# Fitting a nanobody to a serine hydrolase

How does one protein grip a surface that mixes exposed loop backbone, charged side chains and hydrophobic patches? Polar groups give up water on binding and need partners in return, while nonpolar ones need a matching shape. That is the problem posed by our target, a serine hydrolase family protein from the Patescibacteria group.

Here is the target: MKKFDNIIILHGCPMSKETVLPKSKRWMNWLEKKLKAKGFNATAPDMPMPWAPKFNEWKKMIEKINISKNSMIVAHSCAGAFIVRWLLEEKKNIKKLILVAPAKIPERVGDARNDLYNFELPKNASYIADERVVFISNDFLHHLKSFEIYKKSLNPRVIRLENKVHFLYIWTKTNEFPELLKEVLK

And here is our starting binder, a nanobody: QVQLQESGGGLVQPGGSLRLSCAASGFTLSEYTMYWVRQAPEKGLEWVSTIYYNSNTKYYKDSVKGRFTVSRDNAKNTLYLQMNSLKPEDAAQYYCATPGGDGSDGFYRGQGTQVTVSS

Modelled complex:
Amino acid sequence: MKKFDNIIILHGCPMSKETVLPKSKRWMNWLEKKLKAKGFNATAPDMPMPWAPKFNEWKKMIEKINISKNSMIVAHSCAGAFIVRWLLEEKKNIKKLILVAPAKIPERVGDARNDLYNFELPKNASYIADERVVFISNDFLHHLKSFEIYKKSLNPRVIRLENKVHFLYIWTKTNEFPELLKEVLK
Amino acid sequence: QVQLQESGGGLVQPGGSLRLSCAASGFTLSEYTMYWVRQAPEKGLEWVSTIYYNSNTKYYKDSVKGRFTVSRDNAKNTLYLQMNSLKPEDAAQYYCATPGGDGSDGFYRGQGTQVTVSS
Repeated sequence: MKKFDNIIILHGCPMSKETVLPKSKRWMNWLEKKLKAKGFNATAPDMPMPWAPKFNEWKKMIEKINISKNSMIVAHSCAGAFIVRWLLEEKKNIKKLILVAPAKIPERVGDARNDLYNFELPKNASYIADERVVFISNDFLHHLKSFEIYKKSLNPRVIRLENKVHFLYIWTKTNEFPELLKEVLK
Repeated sequence: QVQLQESGGGLVQPGGSLRLSCAASGFTLSEYTMYWVRQAPEKGLEWVSTIYYNSNTKYYKDSVKGRFTVSRDNAKNTLYLQMNSLKPEDAAQYYCATPGGDGSDGFYRGQGTQVTVSS
């Protein structure tokens, strides 16, 4: 069994401060709790101003965490764009990267998430992690197009689940994500 | 406050037509990518159609392509779904949506409008 130095779980970007879900409705916090109970060094940090994300502010936050070649990172949606970009620009490699419905395509005029999305994935970025896994479901078209961008560049193992949409409580009606926990525990 | 209100559903026979409307308030509809999604009883949400924020570029699920047309009227701040040649498998609660695209945020959608297709 591989030993991970830590497991970092990154949440996505809410539309506004007022639409931030309580932690009791987030699978990131559920996963953190489950992993801590099993003795893992797991952290689900609150990223700064996620409704108006800035790459450099998220970078400052992630750099306070000791990320090593034996780290696992789990990232949802816009955080997928952030962490892939950060690993590429800082020329880092980690043990395992799990992306849950990673996003890269804006969906509104003035979409603040473009600050995270504004980078180019190279033809082959598989070197950023020893293992790369992407979870995807029957989602909205722009999220499926984002998935294809990551699939082409990262050549990941793909886990397709049904009826999870964008893996948000509004669609799943649960804060639990047992399929992800199983993958993390492998 | 962002609000979406769907209407125009009803009962039709196979081969029939319906026009769904989605009245938006609290935001300028033309500045957002808008979606039509549907949900049949005991099934997950299914993407149906997209109209992009920066153009009238439109996309459709393969099974509705050629039968459904998404459009919007910016003066009325209203999104439409014209549904022709309806099939029993199109029966569902239909929602318009503008997802925020996040790990912890919800989507804006209305209460939906029911489409029933029966012989």

Every structure and outcome we discuss comes from computational prediction of the interface, not from measurement. Numbering is sequential along each chain, with no antibody scheme.

At the start, the binder's CDR1 and CDR2 loops meet a target loop at E107 to V109, its framework covers target F140, L141 and W171, and CDR3 reaches target C13, M15 and L21. We compare each variant with the incumbent, the best design so far.

## 1. Y53F

With Y53F, predicted binding comes out about equal to the starting design's. In CDR2, Y53 lies against target E107, R108 and V109. Phenylalanine keeps those contacts and also touches P106, so the hydroxyl seems dispensable. We keep tyrosine.

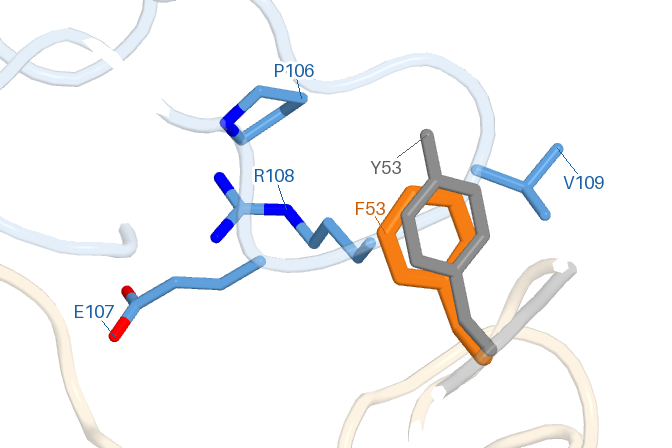
Y53F, with the old side chain gray, the new one orange, and target P106, E107, R108 and V109 blue. Dashes in these pictures mark polar contacts in a single prediction; the text follows the consensus of the predictions, so the two can differ.

## 2. N56G

N56G is predicted to bind more tightly than the incumbent. Neither residue at this CDR2 position holds a lasting contact with the target, but binder D102 gains a hydrogen bond to the backbone of target C13. Glycine may ease a turn, though local contacts don't explain the gain. We carry N56G forward.

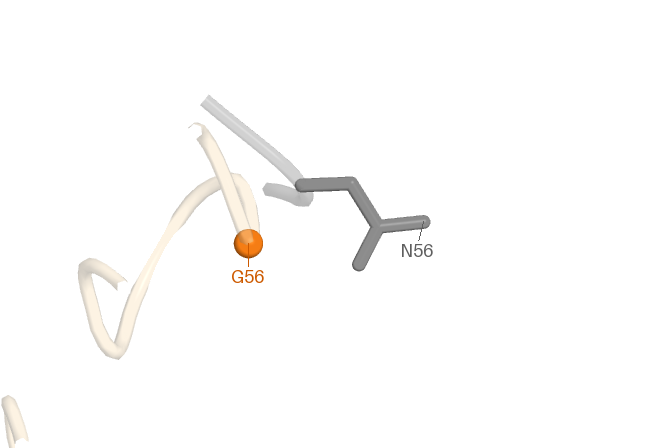
N56G, with no target residue near enough to draw.

## 3. Y53R

With Y53R in place, the modelled engagement is far worse. Tyrosine rests along target P106 to V109, whereas the arginine variant cannot be placed reliably. Losing the ring and bringing positive charge near target R108 are plausible causes, but we have no new contacts to check.

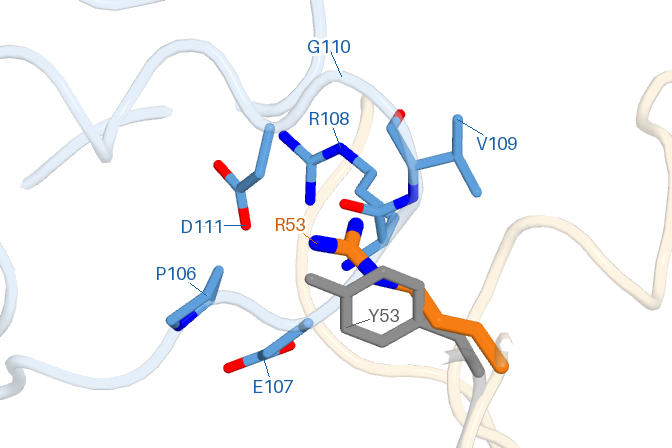
Y53R laid onto the earlier design's pose, beside target P106 through D111.

## 4. P99S

In the presence of P99S, computed binding appears unaffected. This CDR3 proline sits against target E107 and F140; serine instead hydrogen-bonds to E107. Binder Y32 and Y35 gain hydrogen bonds to target R108 and E107 respectively, while binder V37 leaves F140. Polar gains may simply offset lost packing, and proline stays.

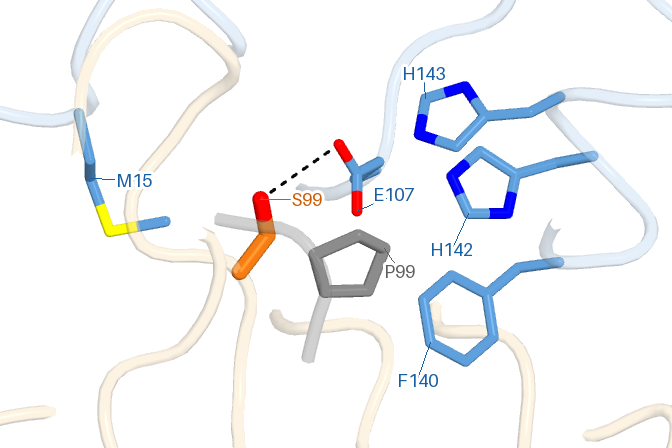
P99S among target M15, E107, F140, H142 and H143.

## 5. S104E

With S104E in place, predicted binding is stronger than the incumbent's. In CDR3, serine only grazes target P14, T19 and L168. Glutamate forms a salt bridge with target K25, lies against L21 and P22, and bonds backbone to backbone with T19. Its reach and charge probably anchor the loop, although binder D102 loses contact with target S77 and C78. This becomes the incumbent.

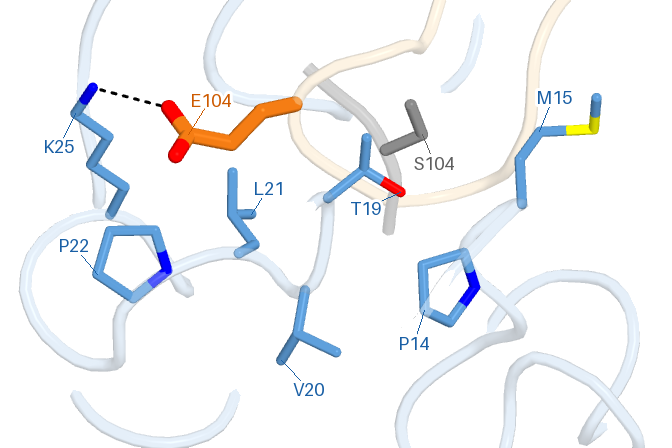
S104E beside target T19, L21, P22 and K25.

## 6. T33N

With T33N, modelled binding comes out weaker. In CDR1, both residues pair their backbone with that of target E107, but asparagine lacks threonine's side-chain hydrogen bond to that backbone. Binder Y52 also lets go of target I105 and P106. Either loss could contribute, and the incumbent stands.

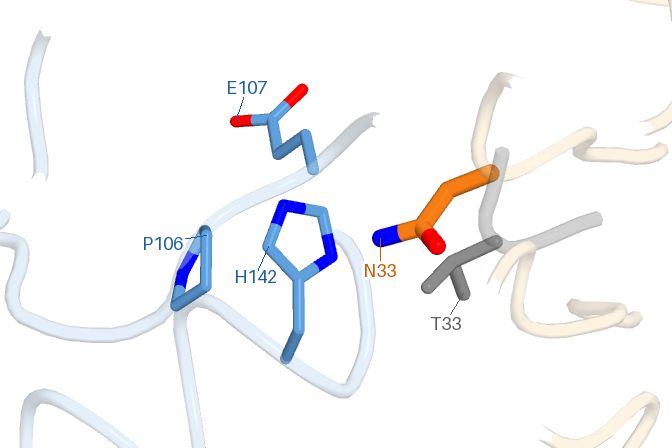
T33N near target P106, E107 and H142.

## 7. T33N, Y52I, T57E and F107L

Together, T33N, Y52I, T57E and F107L give a binder predicted to be tighter. Binder N33 again lacks threonine's extra bond. In CDR2, I52 gives up tyrosine's contacts with target I105 and P106, and position 57 has no stable contact before or after. In CDR3, leucine covers target F140 and W171 as phenylalanine does, while framework V37 and W47 gain packing against F140.

Perhaps the smaller leucine lets the framework settle closer, but we cannot credit any single mutation. All four go forward, including T33N, which is unfavorable alone.

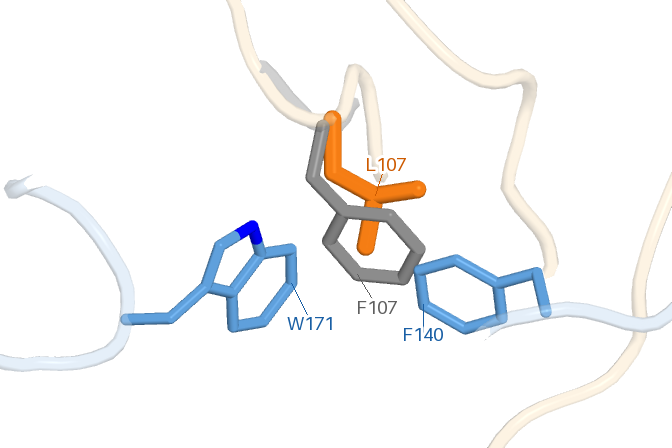
F107L against target F140 and W171.

## 8. G106S

With G106S in place, the target is engaged about as well as by the incumbent, according to the prediction. This CDR3 glycine skims target L168, I170 and W171, and serine adds a hydrogen bond to W171. That bond may only repay the cost of taking the hydroxyl out of water. We keep glycine.

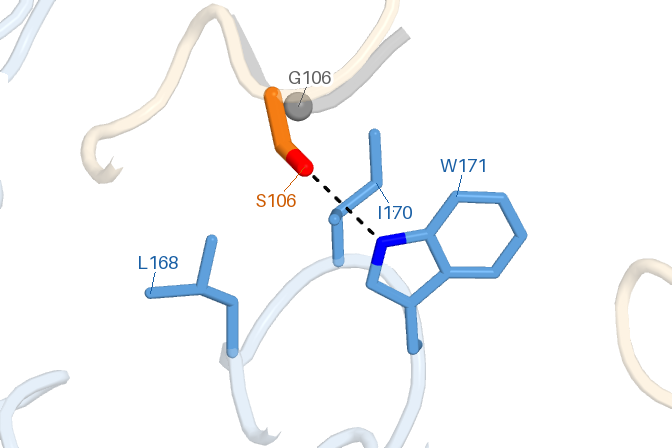
G106S beside target L168, I170 and W171.

## 9. Y35K, G103L, L107V and Y108I

In the presence of Y35K, G103L, L107V and Y108I, computed binding appears greatly diminished. In CDR1, K35 trades tyrosine's contacts with target H142 for a salt bridge to E107. In CDR3, L103 presses against target H11, G12, P14, L21 and R26, where glycine makes only light contact. Binder V107 leaves target F140 and W171 for I170, and I108 loses a faint touch on target M15.

Uncovering the aromatic patch or crowding CDR3 could outweigh the new contacts; we cannot separate the two.

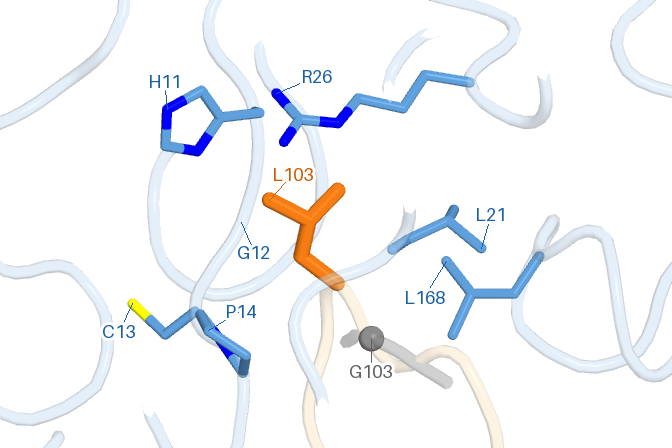
G103L among target H11 through P14, L21, R26 and L168.

## 10. Y35H, Y53L, Y59W and L107Y

With Y35H, Y53L, Y59W and L107Y in place, predicted binding is far weaker. Binder H35 loses target H142, binder L53 loses target V109, and W59 in CDR2 loses tyrosine's packing and hydrogen bond with target K145. Binder Y107 keeps the aromatic patch and adds hydrogen bonds to target E107, H142 and H143. The scattered losses may dominate, though the blame cannot be assigned.

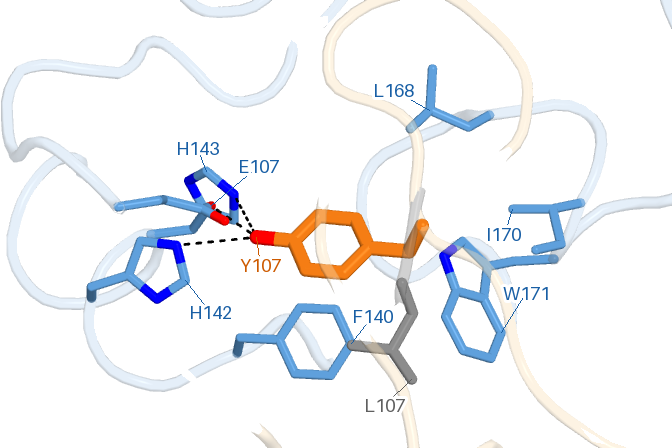
L107Y with target E107, F140, H142, H143 and W171.

## 11. Y32Q, Y53W, P99Y and E104W

With Y32Q, Y53W, P99Y and E104W, modelled binding comes out weaker. In CDR1, Q32 adds a hydrogen bond to its neighbor, target R108, while binder W53 keeps tyrosine's contacts. Binder Y99 leaves target E107, R108 and H142 for H166. Binder W104 spreads over target H11 to P14, but gives up the K25 salt bridge and T19 backbone bond. Broad packing may be a poor substitute for those polar anchors, although this variant doesn't isolate that trade.

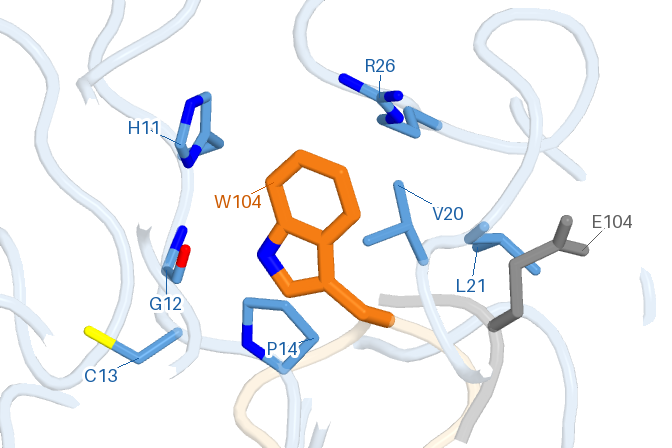
E104W, with the old binder laid onto the new pose, near target H11 through P14, V20, L21 and R26.

## 12. Y53I

Y53I is predicted to bind far more loosely than the incumbent. Isoleucine still touches target R108 and V109 but loses E107. Farther off, binder Y35 and W47 lose packing against target H142 and F140 respectively. Since phenylalanine is tolerated here, we can infer that a flat ring suits this loop better than a branched hydrophobic group.

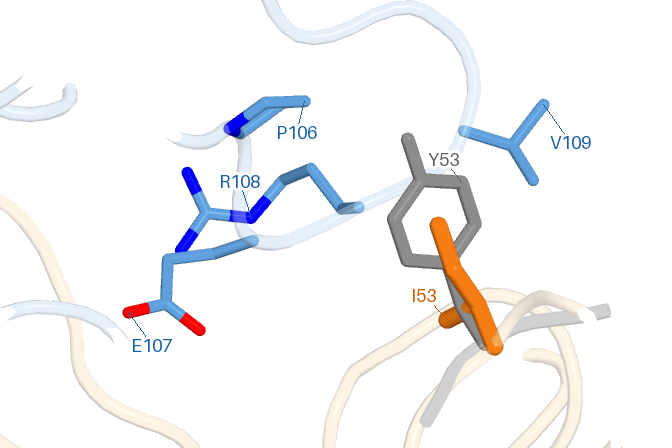
Y53I beside target P106, E107, R108 and V109.

## 13. T50M, D102N, G103F and D105S

With T50M, D102N, G103F and D105S in place, computed engagement is far worse. In CDR2, M50 swaps a light touch on target L141 for packing against H142. In CDR3, N102 keeps aspartate's hydrogen bond to target S77 but loses the one to H166, along with the backbone pairing to C13. Binder F103 reaches target H11, G12, R26 and M28, while binder S105 loses hydrogen bonds to target M15 and T19. Removing both carboxylates while adding bulk plausibly disrupts this loop's polar fit.

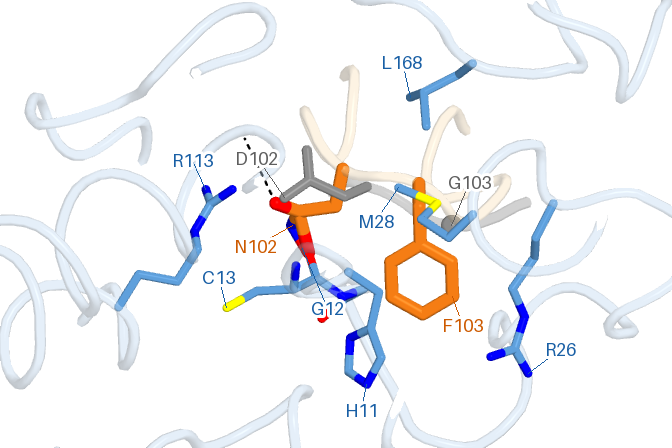
D102N and G103F among target H11 through P14, R26, M28, R113 and L168.

## 14. L29I, Y53W, G106A and L107F

In the presence of L29I, Y53W, G106A and L107F, predicted binding appears sharply diminished. Position 29 in CDR1 stays off the target, and the other three keep their partners. Elsewhere, binder Y35 and W47 lose packing against target H142 and F140 respectively. Added bulk might unseat the binder, but contacts at the mutated positions don't explain so large a drop.

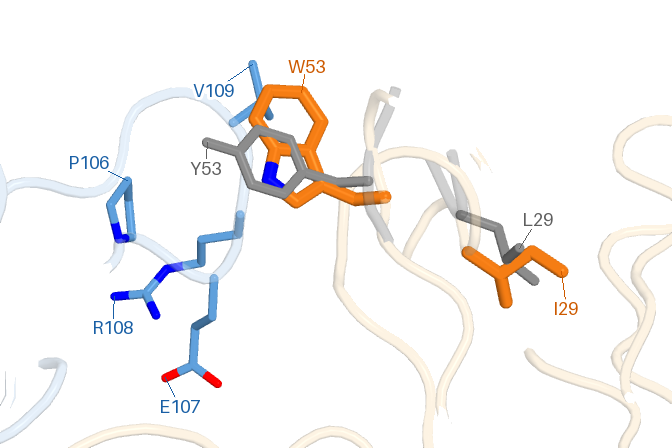
Y53W and L29I, with target P106, E107, R108 and V109.

## 15. D102Q

With D102Q in place, modelled binding is weaker than the incumbent's. Aspartate nestles against target G12, C13 and H76, hydrogen-bonding to S77, H166 and the C13 backbone. Glutamine merely brushes C13, and the binder's pose shifts. This polar pocket seems to suit a short, charged acceptor better than a longer, neutral amide.

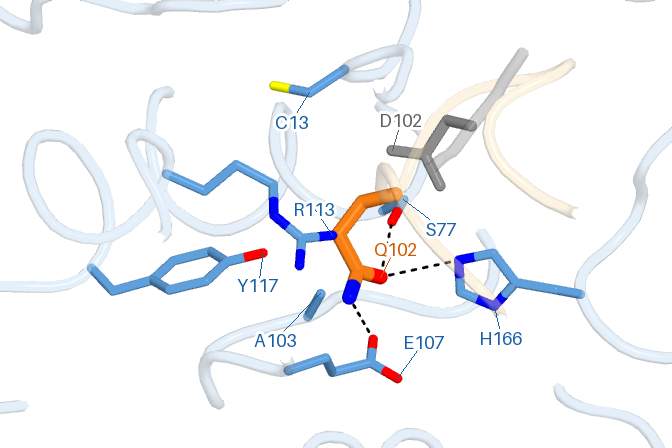
D102Q near target C13, S77, R113 and H166.

## 16. Y35D

With Y35D, predicted binding comes out about equal to the incumbent's. Tyrosine lies against target F140 and H142 and hydrogen-bonds to H142, whereas aspartate hardly reaches F140. Binder T50 gains packing against target L141, but other packing is lost, so the contacts don't explain the tie. Tyrosine stays, though it may contribute less than its contacts suggest.

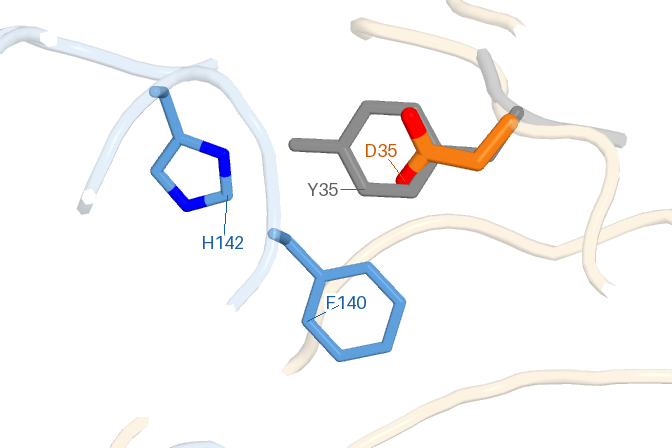
Y35D beside target F140 and H142.

## 17. N33K

N33K is expected to bind far more loosely. Lysine keeps asparagine's backbone pairing with target E107, adds a salt bridge to it, and touches H142. Meanwhile, binder Y59 and E104 lose packing against target K145 and T19 respectively. Accommodating a long, charged side chain here may cost more than the salt bridge returns.

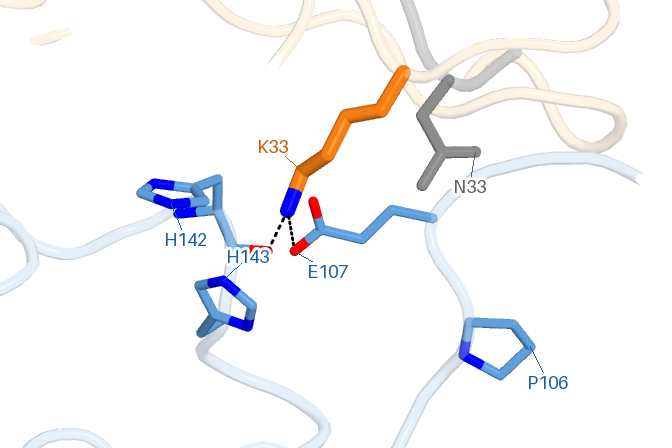
N33K among target P106, E107, H142 and H143.

## What this target wants

The best design is variant 7, carrying T33N, Y52I, N56G, T57E, S104E and F107L. Its predicted binding is far better than the starting design's, with moderate confidence in the modelled interface.

Here is its sequence: QVQLQESGGGLVQPGGSLRLSCAASGFTLSEYNMYWVRQAPEKGLEWVSTIIYNSGEKYYKDSVKGRFTVSRDNAKNTLYLQMNSLKPEDAAQYYCATPGGDGEDGLYRGQGTQVTVSS

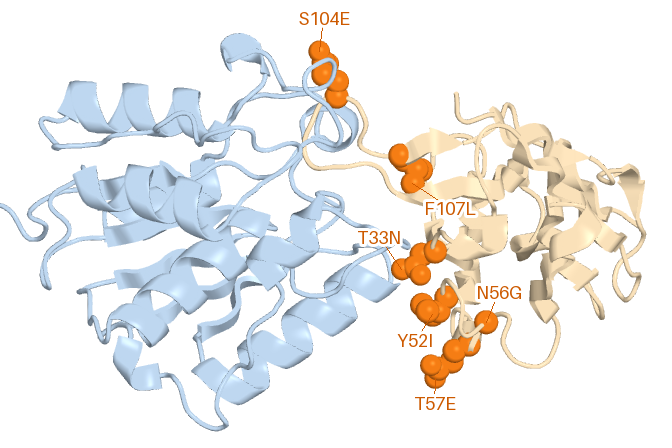
The final complex, target pale blue and binder pale orange, with side chains that differ from the start as orange spheres.

The predictions favor an acidic CDR3: a short aspartate at 102 for target S77 and H166, and a glutamate at 104 reaching target K25. Binder D105 bonds to target M15 and T19, though it is never tested alone. Along the target's E107 to V109 loop, they favor backbone pairing from binder positions 31 and 33, a compact side chain at 33, and tyrosine or phenylalanine at 53.

Over target F140, L141 and W171, the favored design lays a hydrophobic face of V37, L45, W47 and L107, with binder Y59 bonding to target K145 alongside. Glycine is favored at binder position 56 without direct contact, while 35, 99 and 106 each tolerate a small polar replacement.

The predictions disfavor arginine or isoleucine at binder position 53, lysine at 33 and glutamine at 102. Bulk at 103 is also suspect, though it appears only in combinations. Above all, they favor preserving the existing fit, because an added hydrogen bond or salt bridge does not by itself improve predicted binding.